# Designing a minibinder for leghemoglobin-2, change by change

Leghemoglobin-2 is an oxygen-binding heme protein from the root nodules of legumes. The site in question is a largely hydrophobic pocket between its helices, rimmed by loops and charged side chains.

Target sequence: MGALTESQAALVKSSWEEFNANIPKHTHRFFILVLEIAPAAKDLFSFLKGTSEVPQNNPELQAHAGKVFKLVYEAAIQLQVTGVVVTDATLKNLGSVHVSKGVADAHFPVVKEAILKTIKEVVGAKWSEELNSAWTIAYDELAIVIKKEMNDAA

The starting binder, with 74 residues and three helices: SPSWPERREAIREFARAYRALPGVSDFQRRFADNMEEILDEEEREGTEEAERRAEAIAGFFIAMGTLSYLLDNQ

Predicted starting complex, target first:
């Protein structure tokens, strides 16, 4: 049943706690890594228009990026404990937003890559293939649930 | 498989639907507005480079936007 083992969930929890211990630093690194992967993404962020620097102390940026990591961590725990990632009313609202499977499949990997690289930097020498696999599984299962909701809307 | 103009219009429709979601924040609205602006600029420029740039940005917008929305409305 469950795609995530107890040991994998423990690795995600430990690395999440390290990330959470310095949200300003790690969210700043996350966005730098995003811009290394997709430099043009800068144009999406109003606070970056007209500048070349990612601000270290923008509260909206820190809160939103930090919560993305928390959501994936919580999905990992749900997956290990219950075997599924649980949907809720907020996820159901996404059913009013229709995106083709092809478009969705092409676009979720950018954020995944940035998340994985950020976690690698957070834990440094503690990094392992198993840790990377655990975050990958959690992200992918969360993405499946999100994409299903947006694709299944009628 | 869909052409870039077809994919561009699908991304534009996504941005509009996302902006209309209940409980969307000011940050999320600006995010969607900026994505539409980027698509408008790509369409005006009309080069393969502009296309590649717009599509890469759209990928990040779709993934990050949906994740951000879920977190703000829990």
């Amino acid at each position: 049943m469950g795609a995530l083992t107890e040991s994998q969930a423990a690795l995600v929890k430990s690395s999440w706690e390290e990330f959470n211990a310095n949200i300003p630093k790690h969210t700043h690194r996350f966005f730098i890594l995003v811009l290394e992967i997709a430099p043009a993404a800068k144009d999406l962020f109003s606070f970056l228009k007209g500048t070349s620097e990612v601000p270290q102390n923008n509260p909206e940026l820190q809160a939103h990026a930090g919560k993305v990591f928390k959501l994936v961590y919580e999905a990992a725990i749900q997956l290990q404990v219950t075997g599924v990632v649980v949907t809720d009313a907020t996820l159901k609202n996404l059913g009013s937003v229709h995106v083709s499977k092809g478009v969705a499949d092409a676009h979720f990997p950018v954020v995944k890559e940035a998340i994985l690289k950020t976690i690698k930097e957070v834990v440094g020498a503690k990094w392992s293939e198993e840790l990377n696999s655990a975050w990958t599984i959690a992200y992918d299962e969360l993405a499946i649930v999100i994409k299903k909701e947006m694709n299944d809307a009628a | 498989s869909p052409s870039w103009p077809e994919r561009r219009e699908a991304i534009r429709e996504f941005a509009r639907a996302y902006r209309a979601l209940p409980g969307v924040s000011d940050f999320q609205r600006r995010f969607a507005d900026n994505m539409e602006e980027i698509l408008d600029e790509e369409e005006r420029e009309g080069t393969e480079e502009a296309e590649r740039r717009a599509e890469a940005i759209a990928g990040f917008f779709i993934a990050m936007g949906t994740l951000s929305y879920l977190l703000d409305n829990q």

All structures and binding effects here are computed by a prediction model, not measured.

## 1. L71E

Binder Leu71, on helix 3, rests against target Lys67 and Leu71. What happens when it becomes a negatively charged glutamate?

Result: A large predicted gain, and the change is kept. Glu71 retains both contacts and forms a salt bridge with target Lys70, despite the like charge of target Glu74 nearby. This lysine-lined spot may be a poor setting for a bulky hydrophobic group.

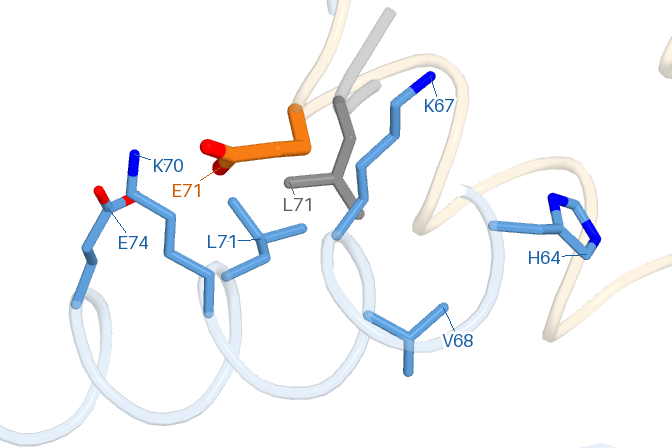
L71E near target Lys67, Lys70 and Glu74, with the old side chain gray, the new one orange and target residues blue. Throughout, dashed lines are the polar contacts of just the one model drawn; the description keeps to bonds found in a majority of the models.

## 2. A10S/F31M

Binder Ala10, on helix 1, grazes target His98 and Ser100, while Phe31, on helix 2, meets target Leu44, Phe45 and His64. How do serine and methionine compare?

Result: The pair is predicted to be helpful and carries forward. Ser10 hydrogen-bonds to the backbone of target Ser100, and Met31 keeps the ring's partners. Either the added bond or methionine's flexibility could be responsible.

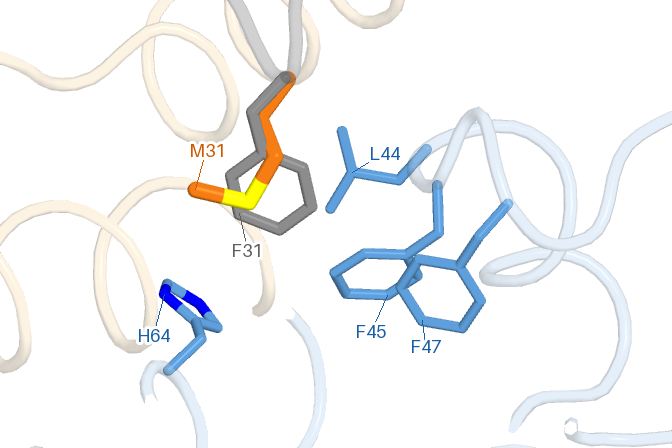
F31M beside target Leu44, Phe45 and His64.

## 3. R30D

On helix 2, binder Arg30 forms a salt bridge with target Glu60. What does reversing its charge do?

Result: The change is predicted to be harmless, and the best design so far stands. Asp30 hydrogen-bonds to target Ser46, perhaps offsetting the lost bridge.

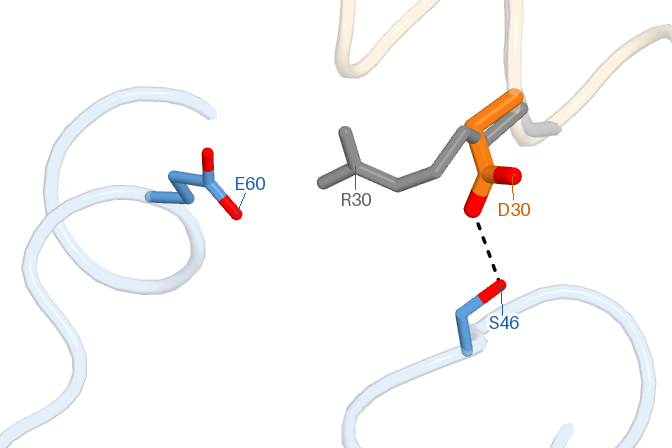
R30D with target Ser46 and Glu60.

## 4. A63E

Binder Ala63, on helix 3, sits against target Phe108 and Val111. How does glutamate fare there?

Result: Predicted binding is about level, so alanine stays. Glu63 exchanges those nonpolar contacts for a hydrogen bond to target Tyr139, apparently an even trade.

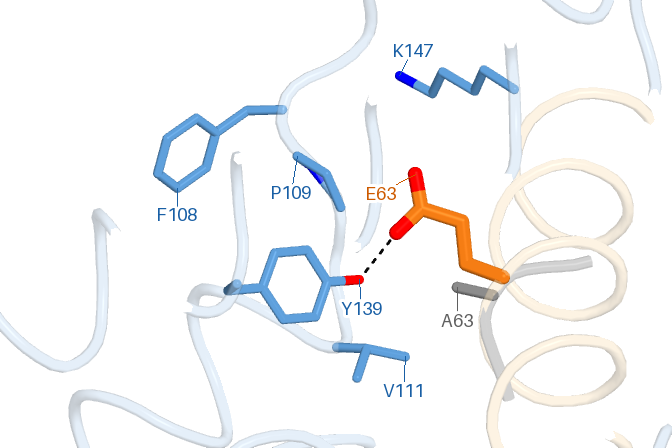
A63E among target Phe108, Val111 and Tyr139.

## 5. I57A/M64F

On helix 3, binder Ile57 touches target Ala40 and Leu44, and Met64 reaches target Phe30, His64, Val68 and Val111. What if the first shrinks and the second turns aromatic?

Result: Together they bring a predicted gain, and both are kept. Ala57 retains only target Ala40, while Phe64 meets target Phe30, Phe31, His64, Ala65 and Val68. A ring plausibly suits this aromatic pocket, though neither change is tested alone.

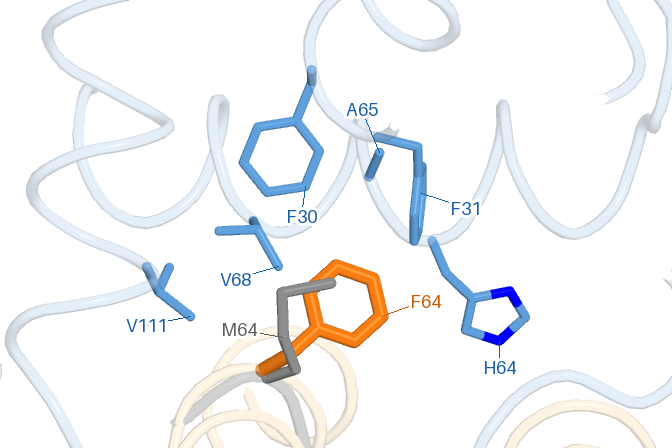
M64F among target Phe30, Phe31, His64 and Val68.

## 6. I11M/Y69S

Binder Ile11, on helix 1, scarcely reaches target Val103. Tyr69, on helix 3, lies against target Thr90 and hydrogen-bonds to target Asn93. What do methionine and serine do in their places?

Result: There is no clear predicted difference, and neither is adopted. Met11 settles against target Val103, while Ser69 loses the hydrogen bond and most of its contact. The effects may cancel.

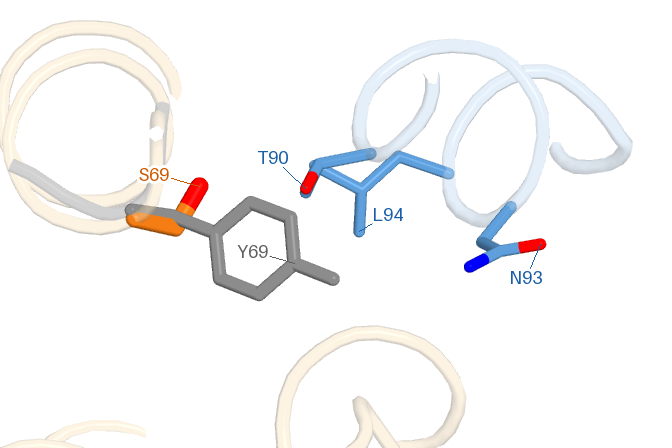
Y69S beside target Thr90, Asn93 and Leu94.

## 7. E71A

Binder Glu71 touches target Lys67 and Leu71, pairs with target Lys70 and sits near target Glu74. What follows from trimming it to alanine?

Result: The trim is predicted to be helpful and joins the best design so far. Ala71 nestles against target Lys67, Val68 and Leu71, and binder Phe64 picks up target Phe45 and Val111. The salt bridge thus seems dispensable. A small side chain may allow closer seating while avoiding repulsion from target Glu74.

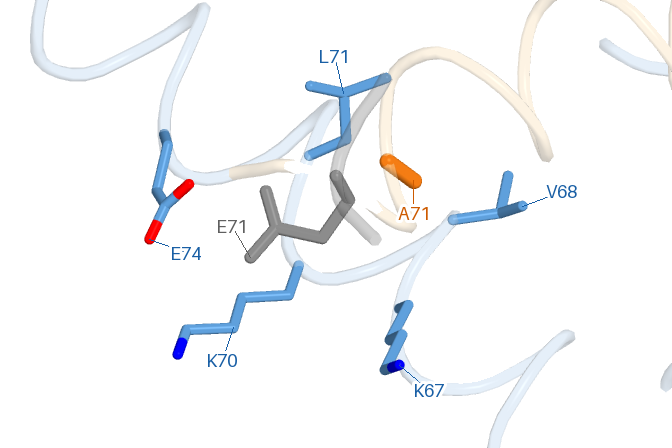
E71A with target Lys67, Val68, Lys70 and Glu74.

## 8. F64L/L70N

Binder Phe64 contacts target Phe30, Phe45, Val68 and Val111. Further along helix 3, Leu70 contacts target Leu71, Thr90, Leu91 and Ile146. How do leucine and asparagine serve instead?

Result: A predicted loss, so both are dropped. Leu64 no longer reaches target Phe30 or Val68, and Asn70 gives up target Thr90 and Ile146 while adding Thr87. An underfilled pocket, a polar amide among hydrophobic neighbours, or both could explain it.

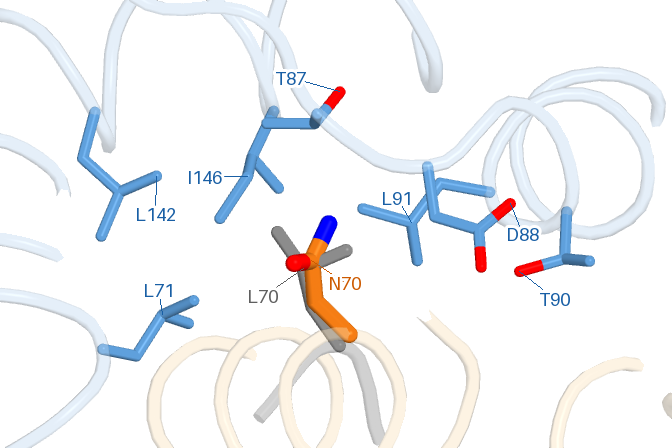
L70N among target Leu71, Thr87, Leu91 and Ile146.

## 9. L21A/N34M

Binder Leu21, in a loop, touches target Asn93 and Val97. Asn34, on helix 2, hydrogen-bonds to target Ser46, Lys49 and the Leu44 backbone. What is the effect of alanine and methionine here?

Result: This design is predicted to be harmful to binding and is set aside. Ala21 shifts to target Leu94. Met34 touches target Leu44 and Phe47 without the hydrogen bonds, and binder Arg30 and Glu37 lose their salt bridges. The broken polar network is a plausible cause, though the paired changes leave that open.

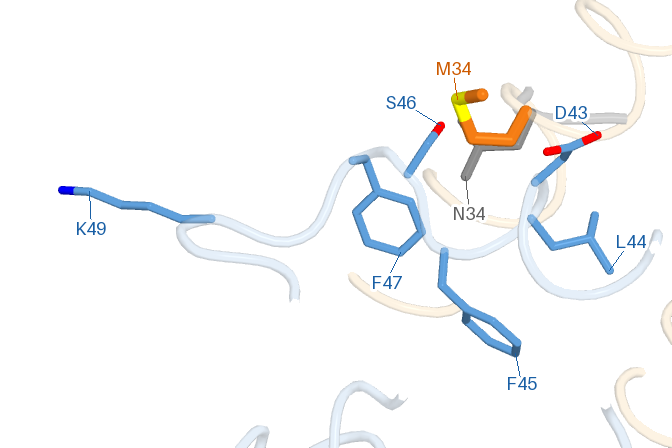
N34M near target Leu44, Ser46, Phe47 and Lys49.

## 10. R30D

In the best design so far, binder Arg30 still pairs with target Glu60. How does aspartate behave now that helix 3 has changed?

Result: It is again predicted to be harmless, and arginine remains. Asp30 hydrogen-bonds to the side chain and backbone of target Ser46, which may compensate for the bridge.

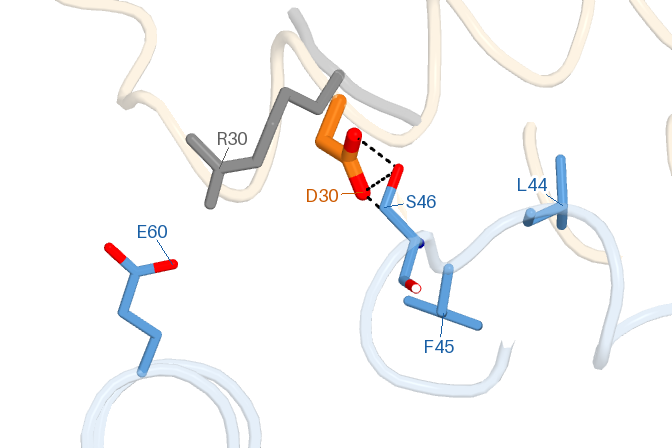
R30D with target Phe45, Ser46 and Glu60.

## 11. G59Q

Binder Gly59, on helix 3, only brushes target His107. What comes of giving it a glutamine side chain?

Result: The outcome is a predicted loss, and glycine stays. Gln59 leans on target His107, while binder Ile62 loses target Val99 and binder Phe64 loses target Val111. The added bulk may nudge the helix out of position.

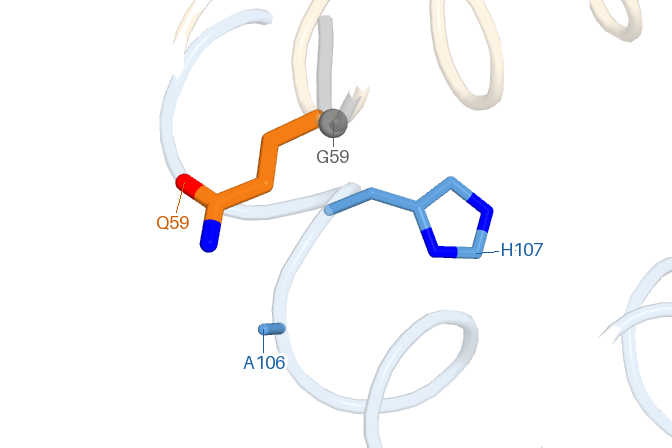
G59Q beside target Ala106 and His107.

## 12. A56I/F61L

On helix 3, binder Ala56 lies just within reach of target Ala40, and Phe61 rests on target Leu44. What if one grows and the other shrinks?

Result: The prediction hardly moves, and the pair is not kept. Ile56 contacts target Ala38 and Ala40, and Leu61 still covers target Leu44, suggesting that this contact needs no ring.

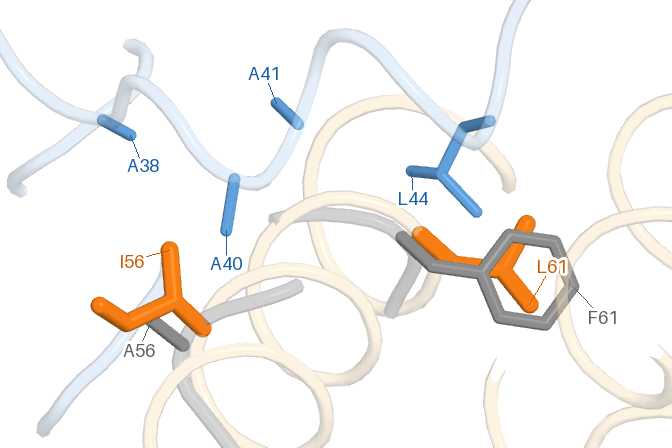
A56I/F61L with target Ala38, Ala40 and Leu44.

## 13. M31F

Binder Met31 now touches only target Phe45. What does restoring the original phenylalanine do?

Result: The reversal is predicted to be harmful, so methionine stays. Phe31 contacts target Leu44 and Phe45, but binder Phe64 loses its own contact with target Phe45. The rigid ring may crowd this corner, which also suggests that methionine contributes to the gain in design 2.

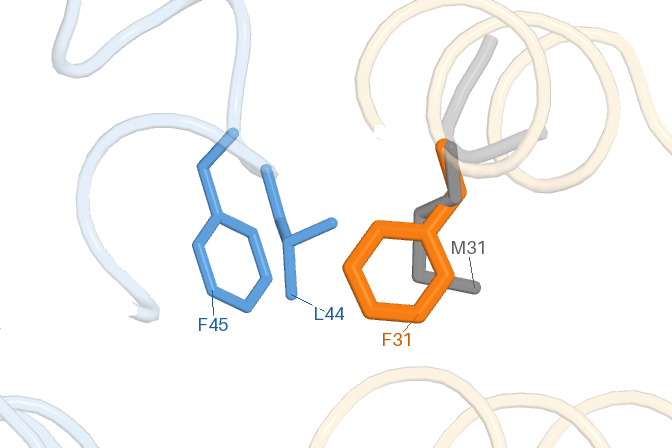
M31F against target Leu44 and Phe45.

## 14. L21S

Binder Leu21 lies against target Asn93 and Val97. How does the loop respond to a small polar residue?

Result: Serine is predicted to be harmless but is not adopted. Ser21 touches target Leu94, as does binder Tyr18. This tolerance points to N34M as the likelier source of the loss in design 9.

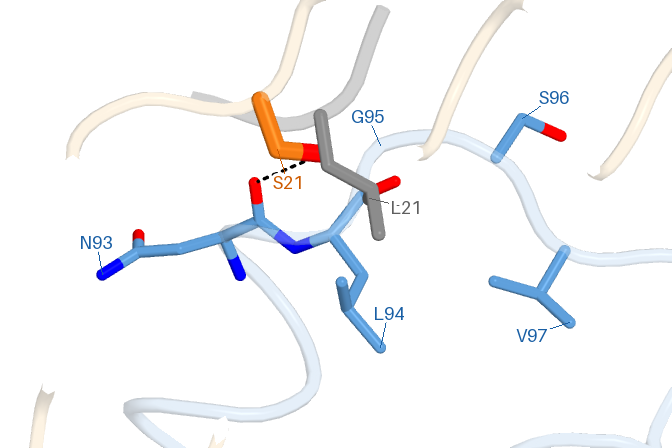
L21S near target Asn93, Leu94 and Val97.

## 15. F27D/R30P

Early in helix 2, binder Phe27 contacts target Phe45, Glu60 and His64, and binder Arg30 bridges to that same glutamate. What happens with aspartate and proline?

Result: Neither a gain nor a loss is predicted, and the best design so far stands. Pro30 makes little contact, but Asp27 forms a salt bridge with target Lys67 and hydrogen-bonds through its backbone to target His64. The new polar contacts may replace what is lost.

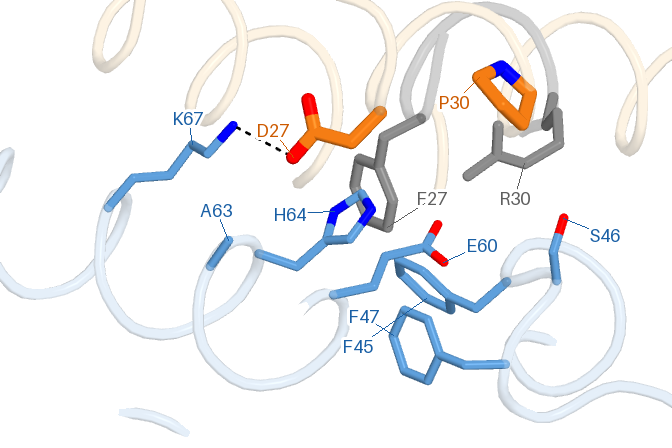
F27D/R30P with target Glu60, His64 and Lys67.

## 16. F64W

Binder Phe64 sits among target Phe30, Phe45, Val68 and Val111. How does the larger tryptophan compare?

Result: The two are predicted to be about equal, and phenylalanine stays. Trp64 keeps these partners and adds target Phe31 and Ala65. The contacts do not explain why the extra packing brings no gain.

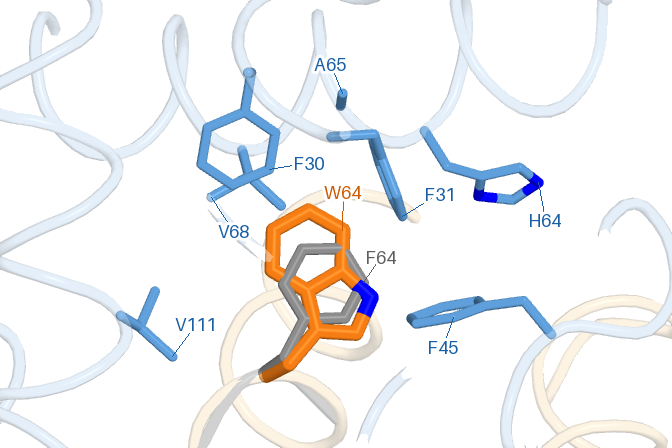
F64W among target Phe30, Phe31, Phe45 and Val111.

## 17. N34R

Binder Asn34 hydrogen-bonds to target Ser46, Lys49 and the Leu44 backbone. What does a long, positively charged arginine do here?

Result: It gives a predicted loss and is discarded. Arg34 bonds to target Ser46 and the Asp43 backbone, but target Lys49 loses both its hydrogen bond and its salt bridge with binder Glu37. Arginine's length and charge probably disturb this network.

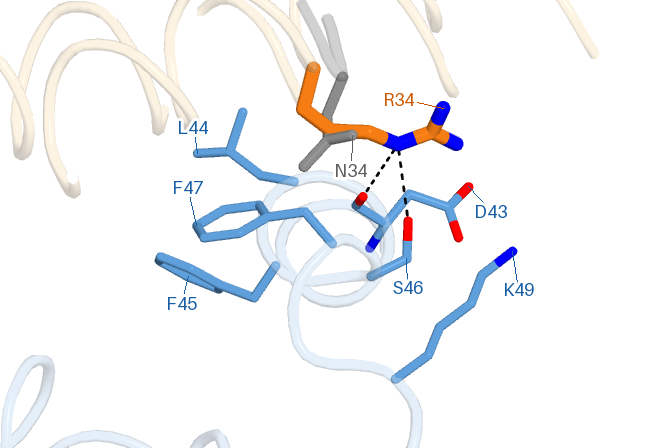
N34R near target Asp43, Ser46 and Lys49.

## What this target wants from a binder

The best design overall is design 7, which carries A10S/F31M/I57A/M64F/L71A relative to the start. Its predicted gain is large, and its interface is modelled with confidence.

Final sequence: SPSWPERRESIREFARAYRALPGVSDFQRRMADNMEEILDEEEREGTEEAERRAEAAAGFFIAFGTLSYLADNQ

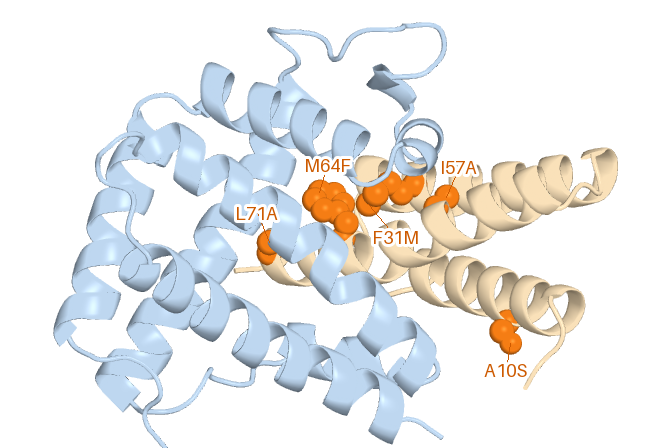
The final complex, with the target pale blue, the binder pale orange and side chains that differ from the start as orange spheres.

The predictions favor a hydrophobic face on helix 3, with binder Phe60, Phe64, Leu67 and Leu70 filling the pocket. Phenylalanine and tryptophan both suit position 64. Nearby, small residues do best among those tried: glycine at 59 and alanine at 71.

On helix 2, they favor flexible methionine at 31, against target Phe45, and compact, polar asparagine at 34, bonding to target Leu44, Ser46 and Lys49. Binder positions 21, 30 and 63 appear more forgiving, each accepting a quite different side chain that finds another partner.

The predictions argue against glutamine at binder position 59, leucine at 71, phenylalanine at 31, long side chains at 34, and combining a smaller residue at 64 with a polar one at 70.